# Nanobody mutations against an Enterococcus N-acetyltransferase

Target, an N-acetyltransferase from Enterococcus: MAFVEEKNRFIAMNDAQEVMGEITYSPAGEHLWIIDHTQVNDQFRGQKVGNQLVEHLASEARNRKKKILPLCPFAKKITENDFENYQDILH

Starting nanobody, numbered sequentially along the chain: QVQLVESGGGLVQAGGSLRLSCAASGFTFPIDVVHWYRQAPGKEREWVAAIIISLDETHYADSVKGRFTISRDNAKNTVYLQMNSLKPEDTAVYYCNVKAQVSYTRSEDYWGQGTQVTVSA

Here is the predicted structure of the unmutated complex.
């Protein structure tokens, strides 16, 4: 699974270059990313694509010294269920 | 159906003030974040400010900090952008944007049609 960055989004792709899902965010100032959308294409459900999208966005936020605020309910649940992994960057 | 309507734009002299309104109607799901964006002719749309209702927080672009204030009316689905000490570079069409969760995994973007703000030297 590979990730492609576009303006304010990350796209998950498989080795066949099929889009598996995406996560979008809205910058709010210099230090905050608001996670507003997490979508997994139906044919790839059950493969933890959504979890990996949230993990990738979080990794990129850390590298850029951003906090994250998951307003998308899916992302909110993932970060709450694995709070120890995300607590350093949760707003 | 679902509508976002901006109002309050106009022509103002540099140093003046305007208050923009973003009125939301027809939403059947909670609105938690409202953004203001602006777009000057020939430029990309830029983020201006956000209110995060659940946290009672406001955030601003550096270019507008100290001059603009975002607020909301608790009794209405209306968000305001108070713009003070306006400069010619603030001239743009101002848009409000609402992201609303329509399902557990999906949100949708809603945009108003914009309101023109023109600041003369």
């Amino acid at each position: 699974m590979a990730f492609v960055e576009e303006k304010n989004r990350f796209i998950a792709m498989n080795d066949a270059q099929e889009v598996m899902g995406e996560i979008t965010y809205s910058p709010a100032g210099e230090h905050l990313w608001i996670i507003d959308h997490t979508q997994v294409n139906d044919q790839f459900r059950g493969q933890k694509v959504g979890n990996q999208l949230v993990e990738h966005l979080a990794s990129e936020a850390r590298n850029r010294k951003k906090k994250i605020l998951p307003l998308c309910p899916f992302a909110k649940k993932i970060t709450e269920n694995d709070f120890e992994n995300y607590q350093d960057i949760l707003h | 159906q679902v509508q976002l309507v901006e109002s309050g734009g106009g022509l103002v002299q540099a140093g003046g003030s305007l208050r923009l309104s973003c009125a939301a109607s027809g939403f059947t799901f909670p609105i938690d974040v409202v953004h203001w964006y602006r777009q000057a002719p020939g430029k990309e749309r830029e983020w201006v400010a956000a209110i995060i209702i659940s946290l009672d927080e406001t955030h601003y672009a550096d270019s507008v900090k100290g001059r603009f204030t975002i607020s909301r009316d608790n009794a209405k689905n209306t968000v305001y952008l108070q713009m003070n000490s306006l400069k010619p570079e603030d001239t743009a069409v101002y848009y409000c944007n609402v992201k609303a969760q329509v399902s557990y995994t999906r949100s949708e973007d809603y945009w108003g049609q914009g309101t023109q703000v023109t600041v003369s030297a």

All structures and binding effects described here are computed predictions, not measurements.

## CDR1 and CDR3

Round 1 mutates the binder from P to R at position 30 in CDR1 and Q to R at position 101 in CDR3. P30 has no stable contact, while Q101 hydrogen-bonds to the target's L71 backbone and rests on P73. Against the starting design, the pair likely ties on binding and is dropped. Neither arginine engages the target steadily, and the binder's E44 loses its salt bridge to target K7, apparently at little cost.

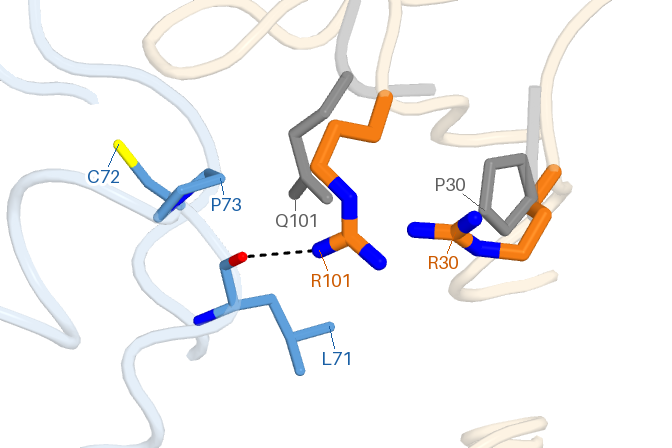
Q101R and P30R with target L71, C72 and P73, showing old side chains in gray, new ones in orange and target residues in blue. In every panel, a dashed line is a polar contact in that particular model; the discussion ignores those that don't recur across predictions.

Round 2 changes V to W at position 33 in CDR1, where valine packs against target L71. With W33, the binder is predicted to roughly match the starting design, so valine stays. The indole hydrogen-bonds to the target's D36 backbone and touches D36, L71 and C72, but the binder docks differently, which may offset those gains.

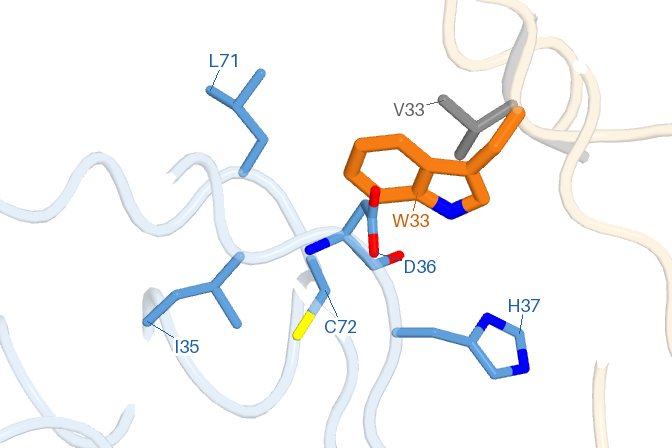
V33W near target D36, L71 and C72, with the old binder overlaid on the new pose.

Round 3 changes S to N at position 103 and S to G at position 107, both in CDR3. S103 grazes target P73, and S107 hydrogen-bonds to target H37 and the D36 backbone. In the model, the pair helps binding, and both mutations carry forward. N103 packs on target F74 and hydrogen-bonds to its backbone, while G107 only brushes H37. The binder's Q101 gains a hydrogen bond to target D36 as K99 loses its salt bridge there. Asparagine's longer reach may help, but neither mutation is isolated.

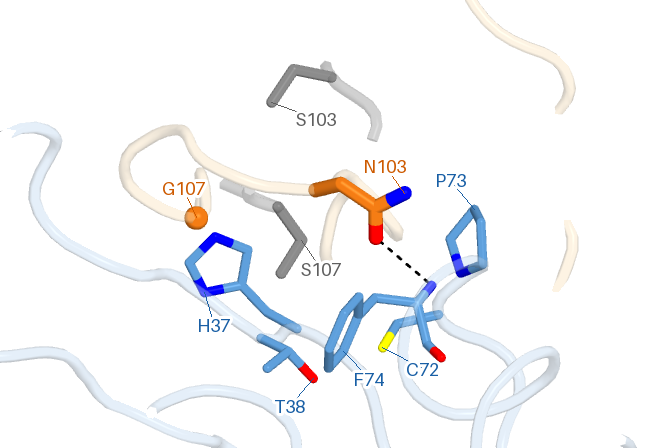
S103N and S107G near target H37, P73 and F74, with the old binder overlaid on the new pose.

Round 4 changes D to I at position 32 in CDR1 and G to N at position 107. The old residues only skim target L71 and H37, respectively. The variant is expected to match the best design so far and is set aside. In a shifted pose, I32 packs on target L71 and N107 hydrogen-bonds to the D36 backbone. The binder's K99 regains its salt bridge to D36 while Q101 lets go of it, so gains and losses may cancel.

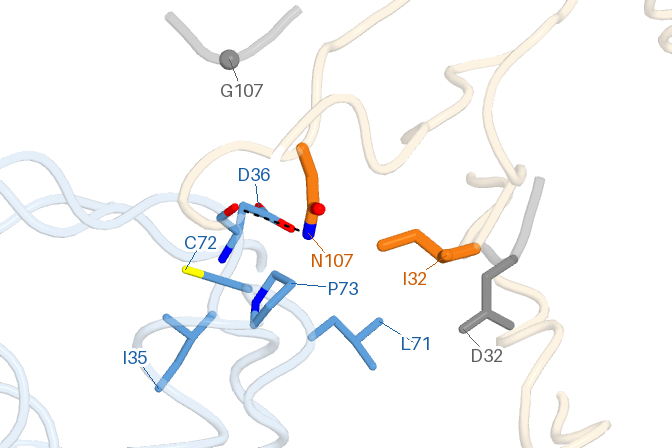
G107N and D32I near target D36 and L71, with the old binder overlaid on the new pose.

## CDR2 and CDR3

Round 5 changes E to R at position 57 in CDR2 and K to R at position 99 in CDR3. E57 hydrogen-bonds to target H91, and K99 lies against target D36. The predicted effect is strongly affinity-reducing, and the pair is discarded. No reliable binding arrangement emerges. Reversing the charge near H91 or crowding D36 with a broader side chain could each be responsible.

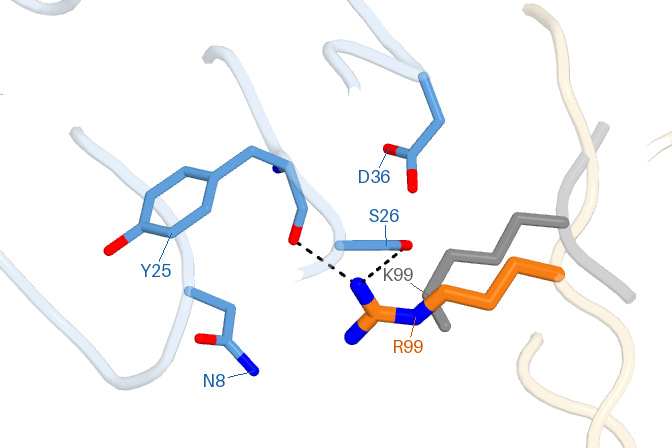
K99R with target Y25, S26 and D36.

Round 6 changes G to E at position 107, where glycine has only a faint contact with target H37. With this mutation, the binder's hold is predicted to tighten, and E107 is kept. The glutamate forms a salt bridge with target R9, which probably outweighs repulsion from the target's nearby E22.

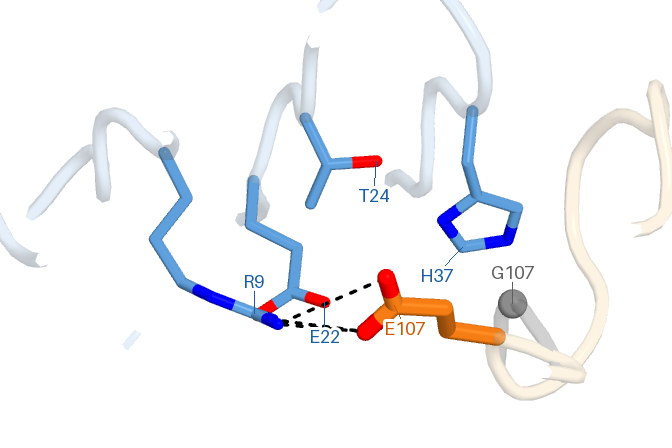
G107E with target R9, E22 and H37.

Round 7 changes E to S at position 57 and Y to R at position 104 in CDR3. E57 touches and hydrogen-bonds to target H91. Y104 packs against target V40 and F74 and shares a backbone hydrogen bond with T38. Against the best design so far, the pair likely loses heavily on binding and is dropped. The model cannot place the binder with confidence. Serine may be too short to reach H91, or arginine may suit the hydrophobic patch poorly.

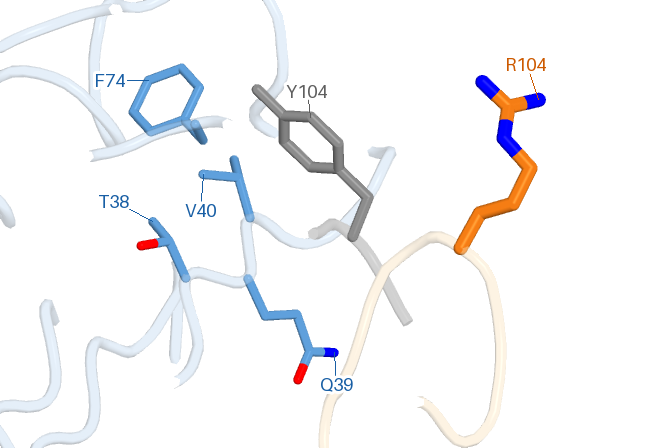
Y104R near target T38, V40 and F74, with the variant overlaid on the earlier design's pose.

Round 8 changes Q to R at position 101 and E to S at position 107. Q101 hydrogen-bonds to target D36 and touches L71, while E107 pairs with target R9. With both in place, the modelled binder appears to outbind the best design so far and replaces it. R101 hydrogen-bonds to the target's D36 backbone and lies across C72 and P73. The restored S107 contacts target D36 and H37. The binder's Y104 gains a backbone hydrogen bond to target F74, while N103 loses its contacts there.

Arginine's length may let it link the target's D36 strand to the C72 loop. It makes no such link in round 1, so its setting seems to matter.

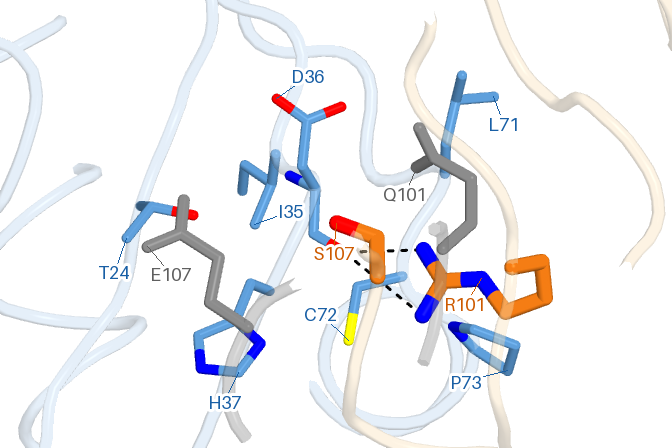
Q101R and E107S with target D36, H37, C72 and P73.

Round 9 changes S to N at position 54 in CDR2 and R to Y at position 101. S54 grazes target L71, and R101 spans target D36, C72 and P73. Computationally, the pair hurts binding badly and is rejected. The pose shifts, N54 finds no stable partner, and Y101 keeps only the hydrogen bond to the D36 backbone. The binder's E57 and T105 lose hydrogen bonds to target H91 and T38. A rigid ring may substitute poorly for arginine, although N54 could also contribute.

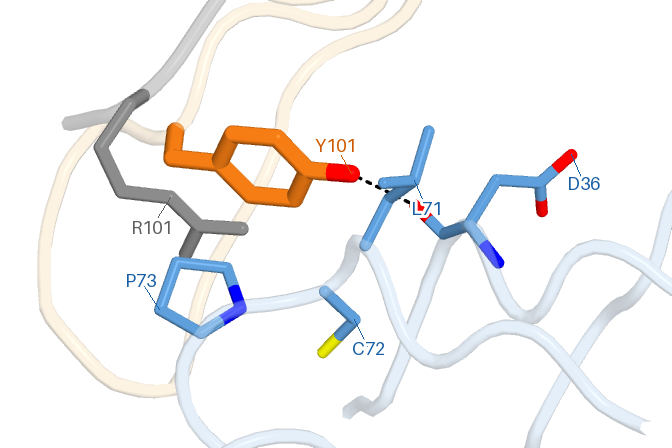
R101Y near target D36, C72 and P73, with the old binder overlaid on the new pose.

## Position 30 and both sides of CDR3

Round 10 changes only P to R at position 30, where proline has no lasting target contact. With R30, the binder is predicted to fall far short of the best design so far, so proline stays. Arginine also finds no steady partner, yet the binder docks differently. Direct contacts do not explain the loss.

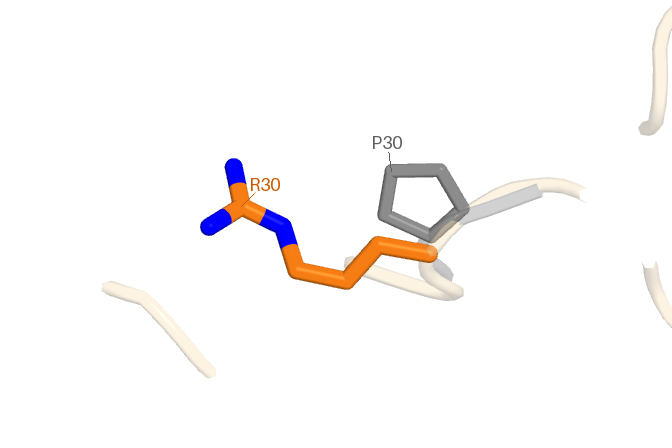
P30R with the old binder overlaid on the new pose and no target residue close enough to draw.

Round 11 changes R to P at position 106 and S to Y at position 107. R106 packs against target H37 and Q39. S107 touches target D36 and hydrogen-bonds to H37 through its own backbone. The prediction is sharply affinity-reducing, and neither mutation is kept. In a shifted pose, P106 makes no stable contact, and Y107 meets target R9, T24 and H37. The binder's R101 and Y104 lose their hydrogen bonds to target D36 and F74, suggesting that proline's stiffness or tyrosine's bulk displaces the loop.

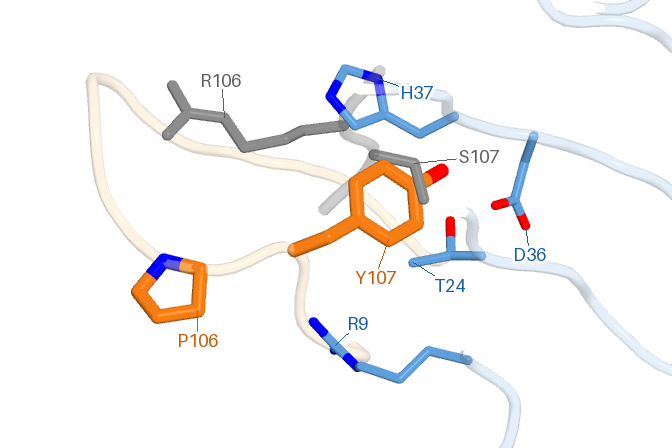
S107Y and R106P near target R9, T24 and H37, with the old binder overlaid on the new pose.

Round 12 changes K to T at position 99 and S to H at position 107. Both old residues lie against target D36, and S107 also bonds to H37. With this pair, the binder's hold is expected to loosen greatly, so it is dropped. No dependable pose is found, perhaps because both contacts with D36 are disturbed together.

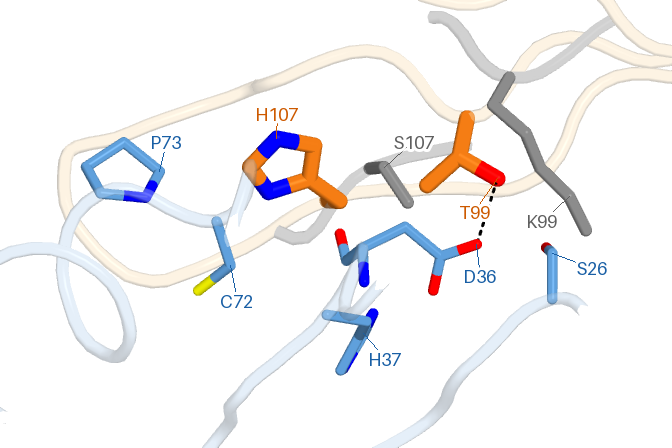
S107H and K99T with target S26, D36 and H37.

Round 13 changes only K to H at position 99, where lysine packs on target D36. Against the best design so far, H99 likely loses by a wide margin on binding, and lysine stays. Again the binder has no convincing placement. A slender, flexible, positive side chain probably suits this acidic spot, consistent with the predicted losses for the pairs containing R99 or T99.

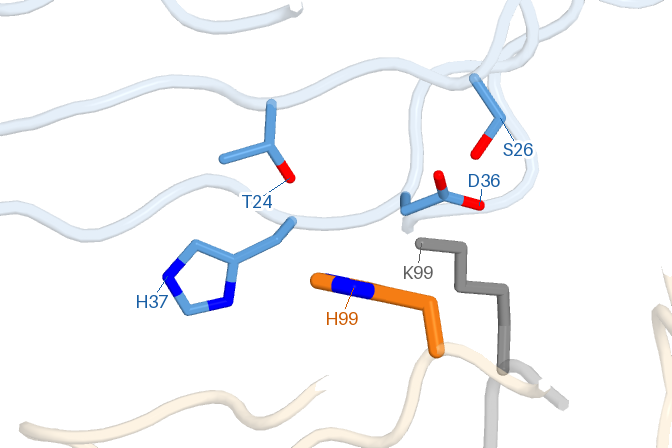
K99H near target S26, D36 and H37, with the variant overlaid on the earlier design's pose.

## Contacts around target I34 and L71

Round 14 changes V to S at position 33 and S to R at position 107. V33 here packs on target I34, and S107 contacts target D36 and H37. The modelled binder appears to bind far more weakly than the best design so far and is discarded. Its position on the target is unresolved. Lost hydrophobic packing could be the cause, as could a positive charge near target R9.

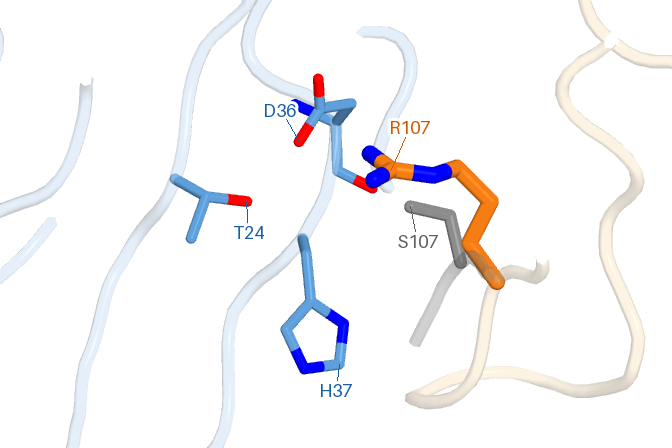
S107R with target T24, D36 and H37.

Round 15 changes F to H at position 29 and P to R at position 30, two CDR1 residues without steady target contacts. In the model, the pair helps binding, and both mutations carry forward. Neither new residue engages the target steadily, so contacts offer no explanation. Comparison with round 10 shows that H29 makes the difference when R30 is present, possibly through loop shape, but H29 alone is untested.

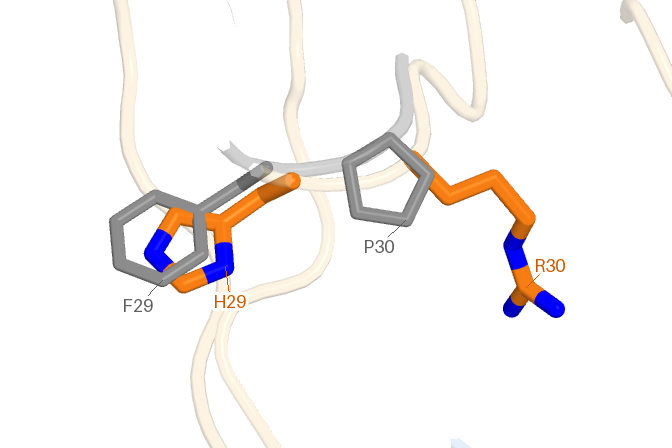
F29H and P30R, with no target residue close enough to draw.

Round 16 changes I to L at position 52 in CDR2 and R to E at position 101. I52 packs on target I34, L69 and L71, while R101 spans target D36, C72 and P73. The variant is predicted to match the best design so far and is not adopted. It docks differently, with L52 on target L71 and P73 and E101 on Q39. The tie may reflect an alternative fit rather than tolerance of these mutations in the earlier pose.

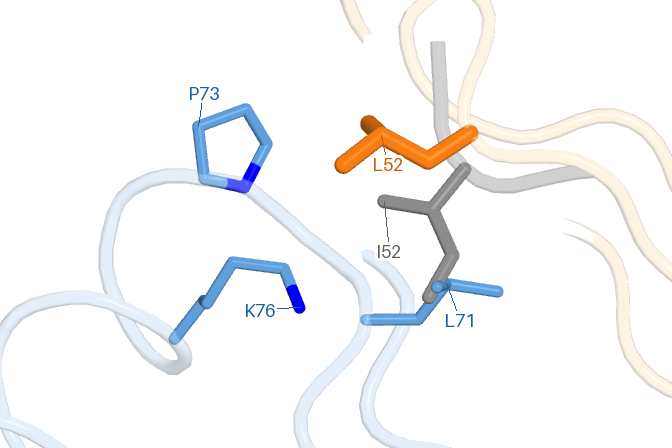
I52L near target L71 and P73, with the old binder overlaid on the new pose.

## What this target wants

The overall best design comes from round 15 and carries F29H, P30R, Q101R and S103N, with position 107 back at serine. It has a confidently modelled interface and is predicted to bind far better than the starting nanobody.

Final sequence: QVQLVESGGGLVQAGGSLRLSCAASGFTHRIDVVHWYRQAPGKEREWVAAIIISLDETHYADSVKGRFTISRDNAKNTVYLQMNSLKPEDTAVYYCNVKARVNYTRSEDYWGQGTQVTVSA

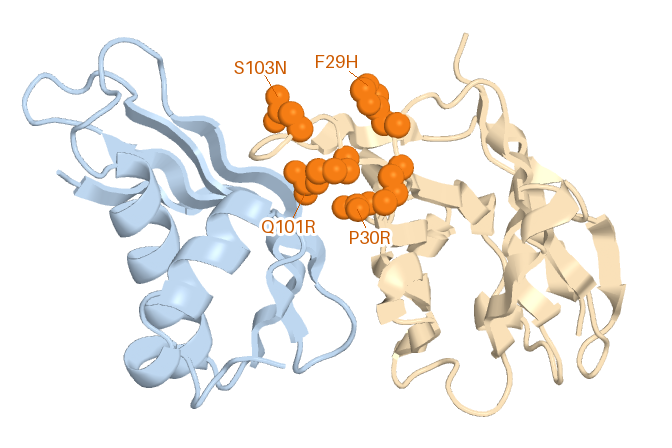
The final complex, with the target in pale blue, the binder in pale orange and side chains that differ from the start as orange spheres.

The predictions favor a CDR3 that links the target's D36–Q39 strand to C72, P73 and F74. On the binder, that means lysine at 99 against target D36, a long arginine at 101 reaching P73, and an aromatic Y104 on F74. Binder T105 and R106 follow the strand. At 107, serine fits alongside R101, while glutamate improves on glycine in the Q101 design, probably through target R9.

The predicted interface also uses hydrophobic binder residues V33, I52 and L55 against the target's I34, L69 and L71 patch, W47 on target A28 and G29, and E57 as a hydrogen-bond partner for target H91.

The clearest things to avoid are histidine at binder position 99 and R30 without H29 in the R101 design. Replacing E57, Y104 or R106, or placing Y, H or R at 107, also accompanies large predicted losses, though only in paired mutations. Extra contacts that come with a changed pose bring no predicted gain here.